# Exploring a minibinder's interface with a MarR family regulator

The surface this binder covers is mostly helical. It combines exposed leucine, methionine and alanine side chains with several arginines and a short loop carrying an aspartate. It belongs to a MarR family transcriptional regulator from Actinomycetes.

Target sequence: MRRSRSATVGRSSAGLSMAQLALLDPLADDVTGDGLPVGKLAAHADVSVPTATRMLKQLEANGVVTRRRSAQDERQVLIRLTEDGSSRLAAMRTELRARQSRVLSRFTPQERRALAAQLHQLAGLITDTTPGSER

Starting binder, 78 residues: NAFYEGLIELAYLYAFLLEQFLDERYQKVVKKYGKGSKKGRRARRRYKAGVKAVDRLKRRFIREVRRAEREEEAEEEQ

Structure prediction before any mutation:
């Protein structure tokens, strides 16, 4: 019943959901480190500004991001990764890539191509089966 | 919500798989012709464009997942 602490440490060091990862990805690519407006993060993630704001409040409470006003426009709030947030995002990306590599190692090259085609179809089916498409 | 979290992870897997195919194709050209050759430079440009296209596909997939999640949440509030 005792589990390896190495597996638990990997999960605890990441601590981010997939939804949070997808929201934060533009900040990982921000080479200036100055931060991005909430509206830009919301647009990239295709969520409403209120939804992005709620998620970012959670992330700020967890020490992942900080909010600051823009020097150029005090009405504009910029979102930045903290040092801890940057480390946690990098750790989660590393864990994800390792898991993905392990999963894909179980497939032949032909099976991987078939998988890619099926995942493409799945994206289309999600759109077709949403309540908006039926109702 | 564990279901929508899983779908987002599938979108990342999809992107990772496509990027592996792009990288493999690029590396074959580099091995055969050299990175600095005309064919190598063209392959690098195609690789970079492919990575951007894969990123757009990943974001579109996640957008569709989040749209479905929002629609489910709105129905629960009504």
């Amino acid at each position: 019943m005792r589990r390896s602490r190495s597996a638990t440490v990997g999960r605890s060091s990441a601590g981010l959901s997939m939804a949070q990862l997808a929201l934060l990805d533009p900040l990982a690519d921000d080479v200036t480190g100055d931060g991005l407006p909430v509206g830009k993060l919301a647009a990239h993630a295709d969520v409403s500004v209120p939804t992005a704001t709620r998620m970012l409040k959670q992330l700020e409470a967890n020490g992942v991001v900080t909010r600051r006003r823009s020097a150029q426009d005090e009405r504009q709030v910029l979102i930045r990764l903290t040092e801890d947030g940057s480390s946690r995002l990098a750790a989660m990306r590393t864990e994800l890539r390792a898991r993905q590599s392990r999963v894909l190692s179980r497939f032949t090259p032909q099976e991987r191509r078939a998988l890619a085609a099926q995942l493409h179809q799945l994206a289309g089916l999600i759109t077709d089966t949403t309540p908006g498409s039926e109702r | 919500n564990a279901f929508y979290e899983g779908l987002i992870e599938l979108a990342y897997l999809y992107a990772f798989l496509l990027e592996q195919f792009l990288d493999e194709r690029y590396q074959k050209v580099v091995k055969k012709y050299g990175k600095g050759s005309k064919k190598g430079r063209r392959a690098r440009r195609r690789y970079k464009a492919g990575v951007k296209a894969v990123d757009r596909l990943k974001r579109r997939f996640i957008r569709e997942v989040r749209r479905a999640e929002r629609e489910e949440e709105a129905e629960e509030e009504q």

The binder's first helix runs across target Met18, Leu96 to Leu104, and Arg112 to His120. Its second helix reaches target Asp25, the Asp46 loop and Ile126. However plausible they look, all structures and binding effects here are computed, and none is measured. Each variant is compared with the template, the best design up to that point.

## Phe16Ile

Phe16Ile is predicted to hurt binding greatly. In the template, the binder's Phe16 ring lies against target Arg97, Gln100, Ser101 and Leu104. With isoleucine, the binder cannot be placed reliably. A shorter, branched side chain probably fails to cover this broad patch, so phenylalanine stays.

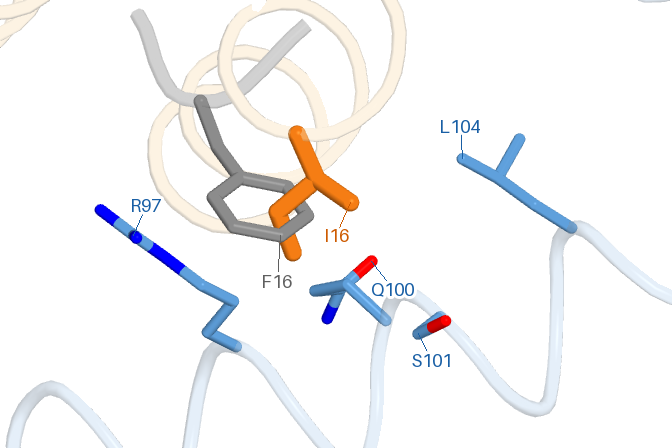
Phe16Ile beside target Arg97, Gln100, Ser101 and Leu104, with the old side chain gray, the new one orange and target residues blue. In every panel, a dashed line is a polar contact in that particular model; a bond that most other predictions lack is treated as absent in the text.

## Leu13Pro

Leu13Pro falls far behind the template in the prediction. Binder Leu13 rests on target Gln100 and Leu104, whereas the variant yields no dependable complex. Proline removes much of that nonpolar surface and lacks a backbone amide hydrogen, so it likely disrupts the first helix too.

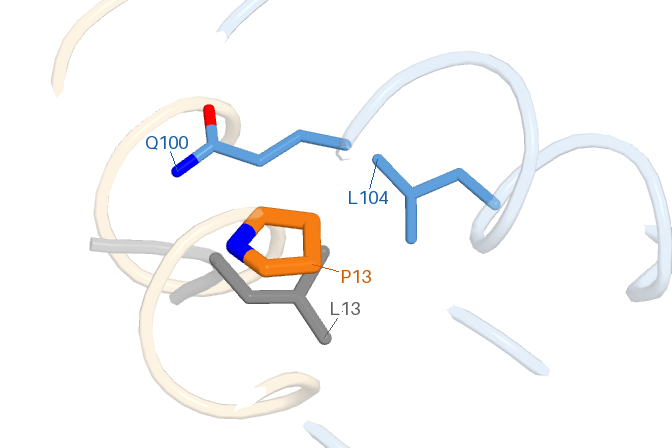
Leu13Pro with target Gln100 and Leu104.

## Leu17Tyr

Leu17Tyr sharply weakens predicted binding. Binder Leu17 sits among target Leu104, Arg112, Leu115 and Ala116, and tyrosine leaves the binder's position uncertain. This largely nonpolar site may have no room for a long, rigid ring tipped with a hydroxyl.

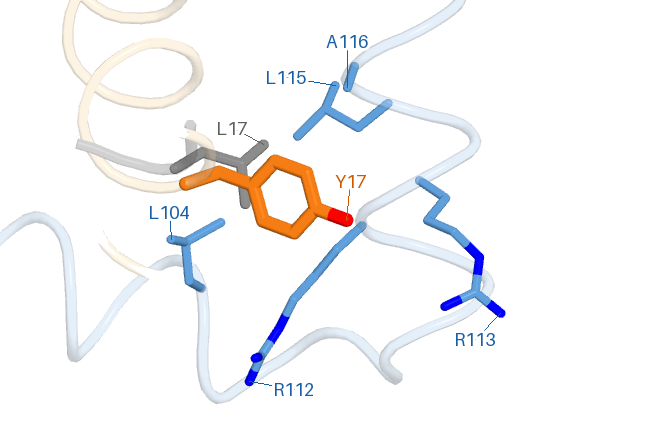
Leu17Tyr with target Leu104, Arg112, Arg113, Leu115 and Ala116.

## Asp23Leu

Asp23Leu leaves computed affinity about where it was. Neither side chain at binder position 23 touches the target consistently, which may be why losing the charge matters little. Elsewhere, binder Arg70 loses its hydrogen bond to the target Asp46 backbone, at no evident cost. The mutation is not kept.

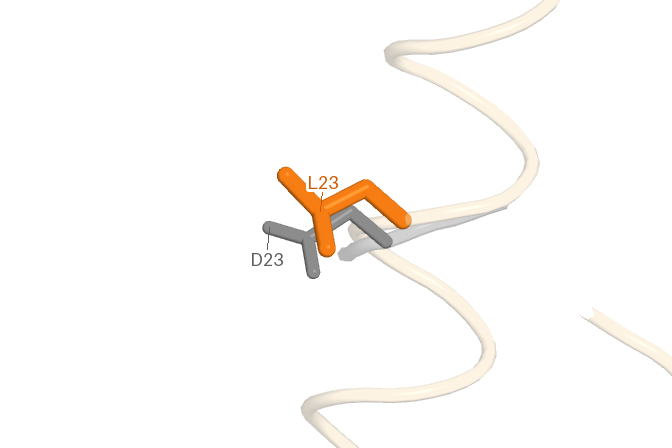
Asp23Leu, with no target residue near enough to draw.

## Glu64Gln

The binder with Glu64Gln is a stronger predicted hit and becomes the template. On the second helix, Glu64 only grazes target Ile126 and Thr127, and glutamine grazes just Ile126. These contacts do not explain the gain. One possibility is that a neutral amide is easier than a carboxylate to accommodate beside this uncharged patch.

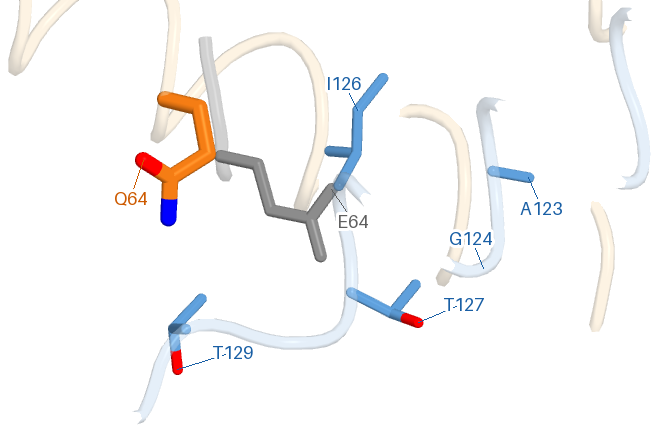
Glu64Gln with target Ala123, Gly124, Ile126, Thr127 and Thr129.

## Glu5Gly

Glu5Gly hurts modelled binding. Binder Glu5 lies against target Ser17 and Met18 and hydrogen bonds to the backbone of Met18 and Ala19. Glycine keeps only a faint touch on Met18. Backbone amides at the start of a helix are good partners for a carboxylate, and losing that pairing probably accounts for the decline.

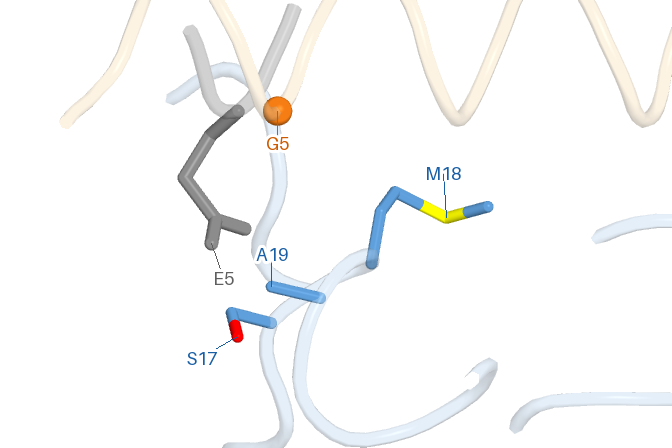
Glu5Gly with target Ser17, Met18 and Ala19.

## Glu5Met

Glu5Met underperforms the template by a wide predicted margin. Methionine makes no lasting contact where glutamate held the target backbone. Binder Ile8 also leaves target Met18, and two salt bridges disappear: binder Glu9 to target Arg99, and binder Lys58 to target Asp25. Together with the glycine variant, this suggests that position 5 needs its hydrogen-bonding tip, and that length alone is no substitute.

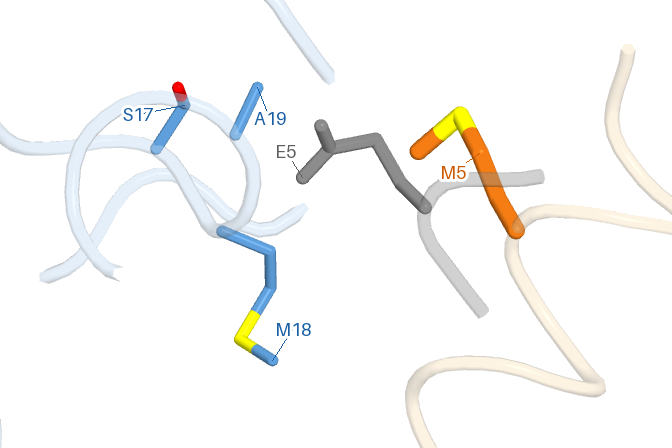
Glu5Met with target Ser17, Met18 and Ala19.

## Glu9Asp

Glu9Asp is expected to weaken binding severely. Binder Glu9 leans on target Met18 and Leu96 and forms a salt bridge with Arg99. Aspartate keeps the charge but holds none of these contacts, apparently because it is one methylene shorter. The binder shifts: its Leu10 meets target Leu119, while its Glu5 loses the packing on Met18 and both backbone hydrogen bonds.

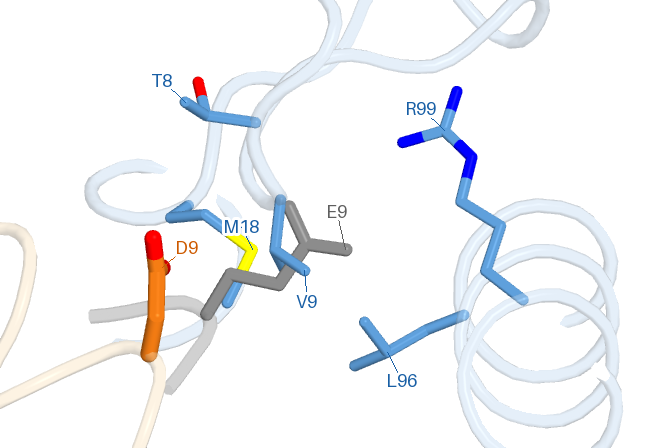
Glu9Asp with target Thr8, Val9, Met18, Leu96 and Arg99.

## Leu13Asp

Leu13Asp brings a steep decline in predicted affinity. Leucine's contacts with target Gln100 and Leu104 give way to an unreliable complex. Burying a carboxylate against a leucine is costly, and the aspartate and proline results both suggest that this position wants a nonpolar side chain comfortable in a helix.

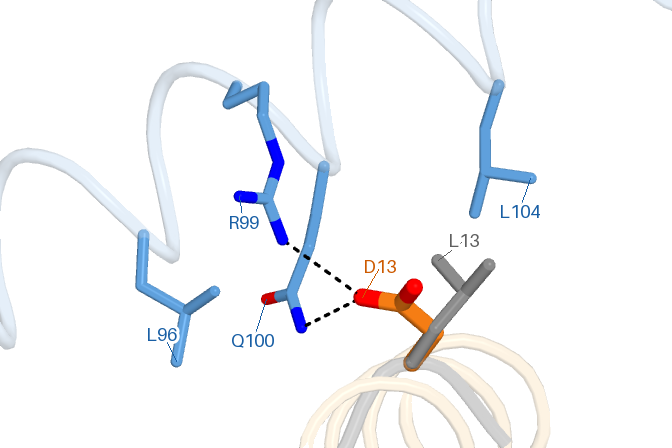
Leu13Asp with target Leu96, Arg99, Gln100 and Leu104.

## Leu57Ala

Leu57Ala gives a stronger computed hit and joins Glu64Gln in the template. Neither residue at this second-helix position stays in contact with the target, but binder Leu13 now also reaches target Leu119. The smaller side chain may let the binder settle differently, although the contacts do not establish a mechanism.

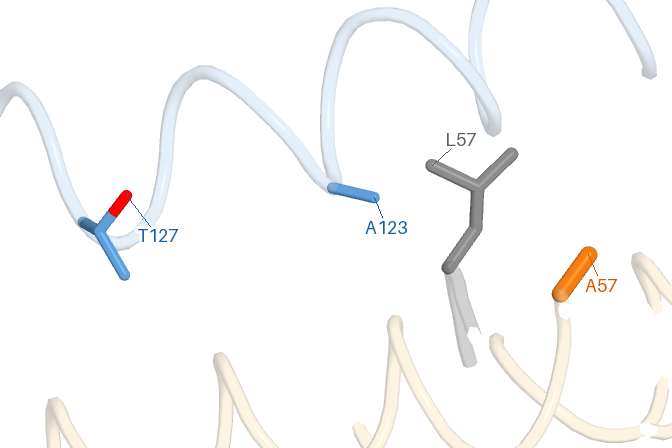
Leu57Ala with target Ala123 and Thr127.

## Ile8Leu

Ile8Leu helps predicted binding and is carried forward. Both side chains rest on target Met18 and Ala19. Elsewhere, binder Gln64 gains contact with target Ala123, and binder Arg66 meets target Asp46 while giving up its hydrogen bond to the Ala19 backbone. Leucine branches farther from the backbone and favors helices more than isoleucine does, so it may fit the same patch with less strain.

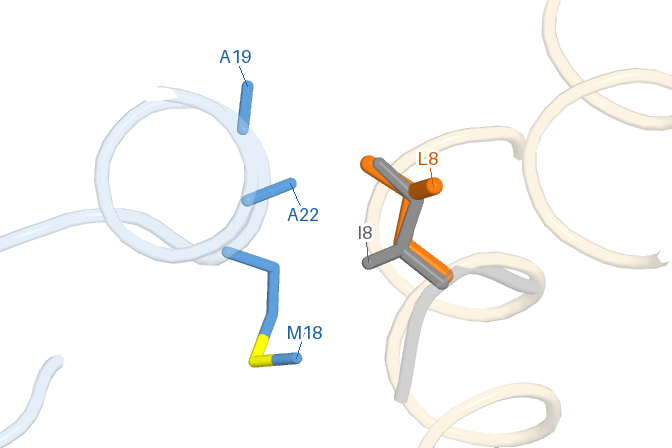
Ile8Leu with target Met18, Ala19 and Ala22.

## Phe16Ile on the updated template

Phe16Ile again stands far below the template in the prediction. Phenylalanine covers target Arg97, Gln100, Ser101 and Leu104, and isoleucine leaves no trustworthy binding arrangement. The same result in two backgrounds supports the idea that the ring's broad face matters here.

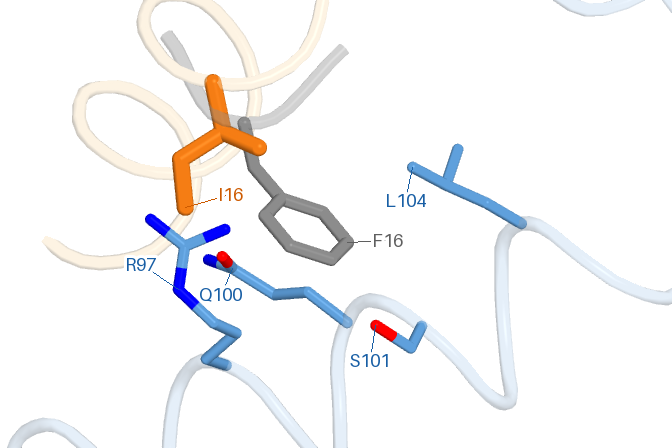
Phe16Ile with target Arg97, Gln100, Ser101 and Leu104.

## Phe21Leu

Phe21Leu leaves predicted binding essentially unchanged and is not adopted. Leucine keeps the ring's contacts with target Arg112 and Arg113 but misses Ala116. Binder Tyr12, Gln20 and Glu75 gain contacts with target Ala22, Arg112 and Pro131, respectively. Meanwhile, binder Leu10 and Leu13 leave target Leu119, and binder Arg66 loses its hydrogen bond to the target Ala45 backbone. These changes may offset one another, and an aromatic ring seems optional here.

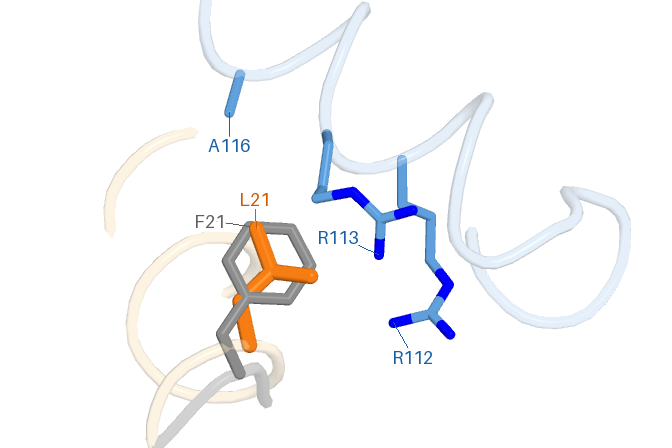
Phe21Leu with target Arg112, Arg113 and Ala116.

## Leu18Val

Leu18Val causes a large drop in modelled affinity. Binder Leu18 only brushes target Ala116, and valine makes no regular contact. However, binder Tyr14 loses its hydrogen bond to target His120, binder Phe21 leaves target Ala116, and binder Gln64 leaves target Ala123. Binder Arg66 does gain contact with target Ala19. The spread of changes suggests that Leu18 helps position other side chains.

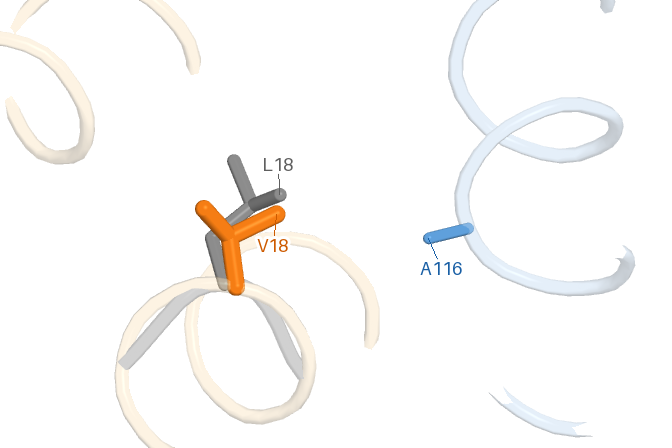
Leu18Val with target Ala116.

## Asp55Glu

The binder with Asp55Glu is a comparable predicted hit, so the template stands. Neither acid at this second-helix position engages the target steadily. The extra methylene probably matters little because, unlike at position 9, there is no target partner to reach.

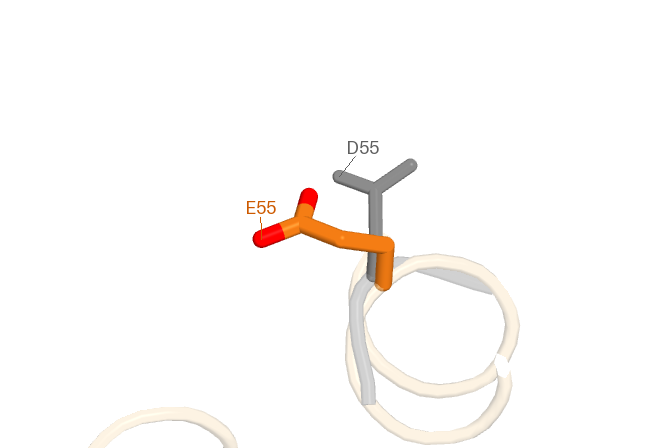
Asp55Glu, with no target residue within drawing range.

## Val54Ala

Val54Ala neither helps nor hurts computed binding appreciably. Both residues at binder position 54 lack a persistent target contact. A new contact between binder Glu75 and target Pro131 brings no apparent benefit, and valine is retained.

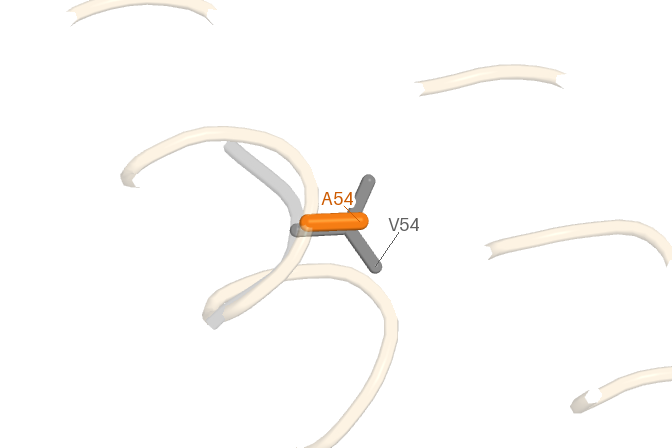
Val54Ala, with no target residue close enough to show.

## Phe61Tyr

Phe61Tyr underperforms the template in predicted binding. From the second helix, Phe61 covers target Leu119, Ala123 and Ile126, whereas tyrosine keeps only Ala123. Binder Arg67 also loses contact with target Thr127. The added hydroxyl probably suits this nonpolar patch poorly and displaces the ring.

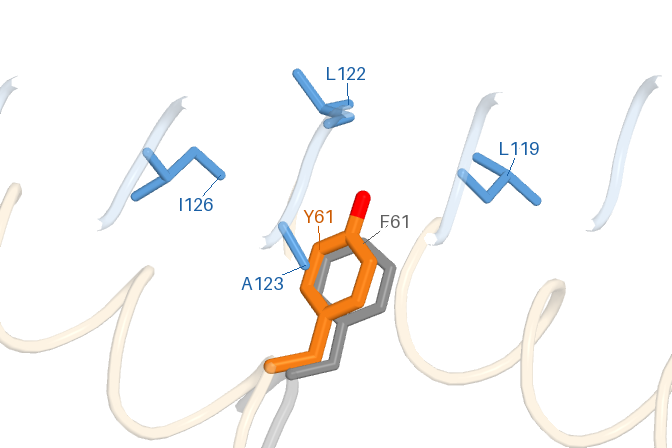
Phe61Tyr with target Leu119, Leu122, Ala123 and Ile126.

## Leu18Ile

Leu18Ile greatly weakens predicted binding. Isoleucine brushes target Ala116 just as leucine does, but binder Tyr14 and Phe21 both lose their contact with that alanine. Since isoleucine matches leucine in size, lost bulk cannot explain both mutations at position 18. Valine and isoleucine each branch next to the backbone, which may disturb the helix or the packing of its neighbors.

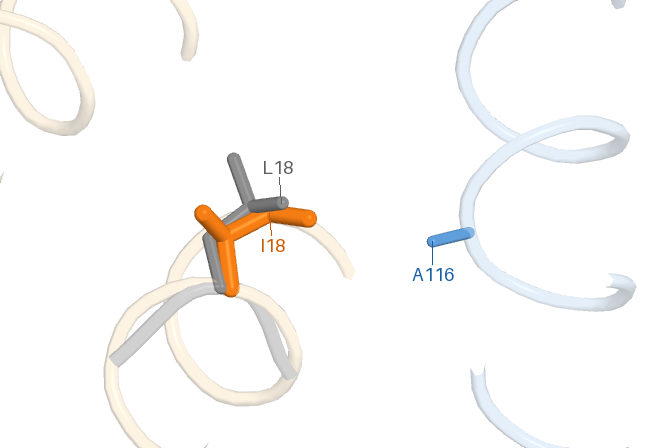
Leu18Ile with target Ala116.

## The resulting design

The best design overall carries Ile8Leu + Leu57Ala + Glu64Gln. It is predicted to bind far better than the starting binder, and its interface is modelled with confidence. In that model, binder Gln64 also hydrogen bonds to target Thr127.

Final sequence: NAFYEGLLELAYLYAFLLEQFLDERYQKVVKKYGKGSKKGRRARRRYKAGVKAVDRAKRRFIRQVRRAEREEEAEEEQ

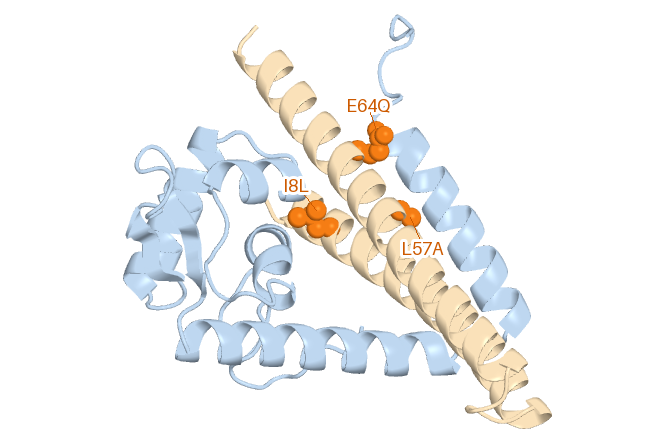
The whole final complex, with the target pale blue, the binder pale orange and the side chains that differ from the start as orange spheres.

## What this target wants from a binder

The predictions favor a first helix with closely fitted nonpolar side chains: Leu8 on target Met18 and Ala19, Leu13 and Phe16 around target Gln100 and Leu104, and Leu17 beside target Leu115. They also favor glutamate at binder positions 5 and 9, reaching the target's Met18 and Ala19 backbone and its Arg99, respectively. Binder Tyr12 and Tyr14 hydrogen bond to target Asp25 and His120, but their importance is untested.

On the second helix, the models prefer Phe61 against target Leu119, Ala123 and Ile126, with a neutral glutamine at 64 and a small alanine at 57. Binder positions 21, 23, 54 and 55 tolerate the substitutions tried.

The predictions argue against removing the acid at binder position 5 or shortening it at 9, and against proline or aspartate at 13, isoleucine at 16, and tyrosine at 17 or 61. They also favor keeping Leu18 over valine or isoleucine, even though it makes so little direct contact with the target.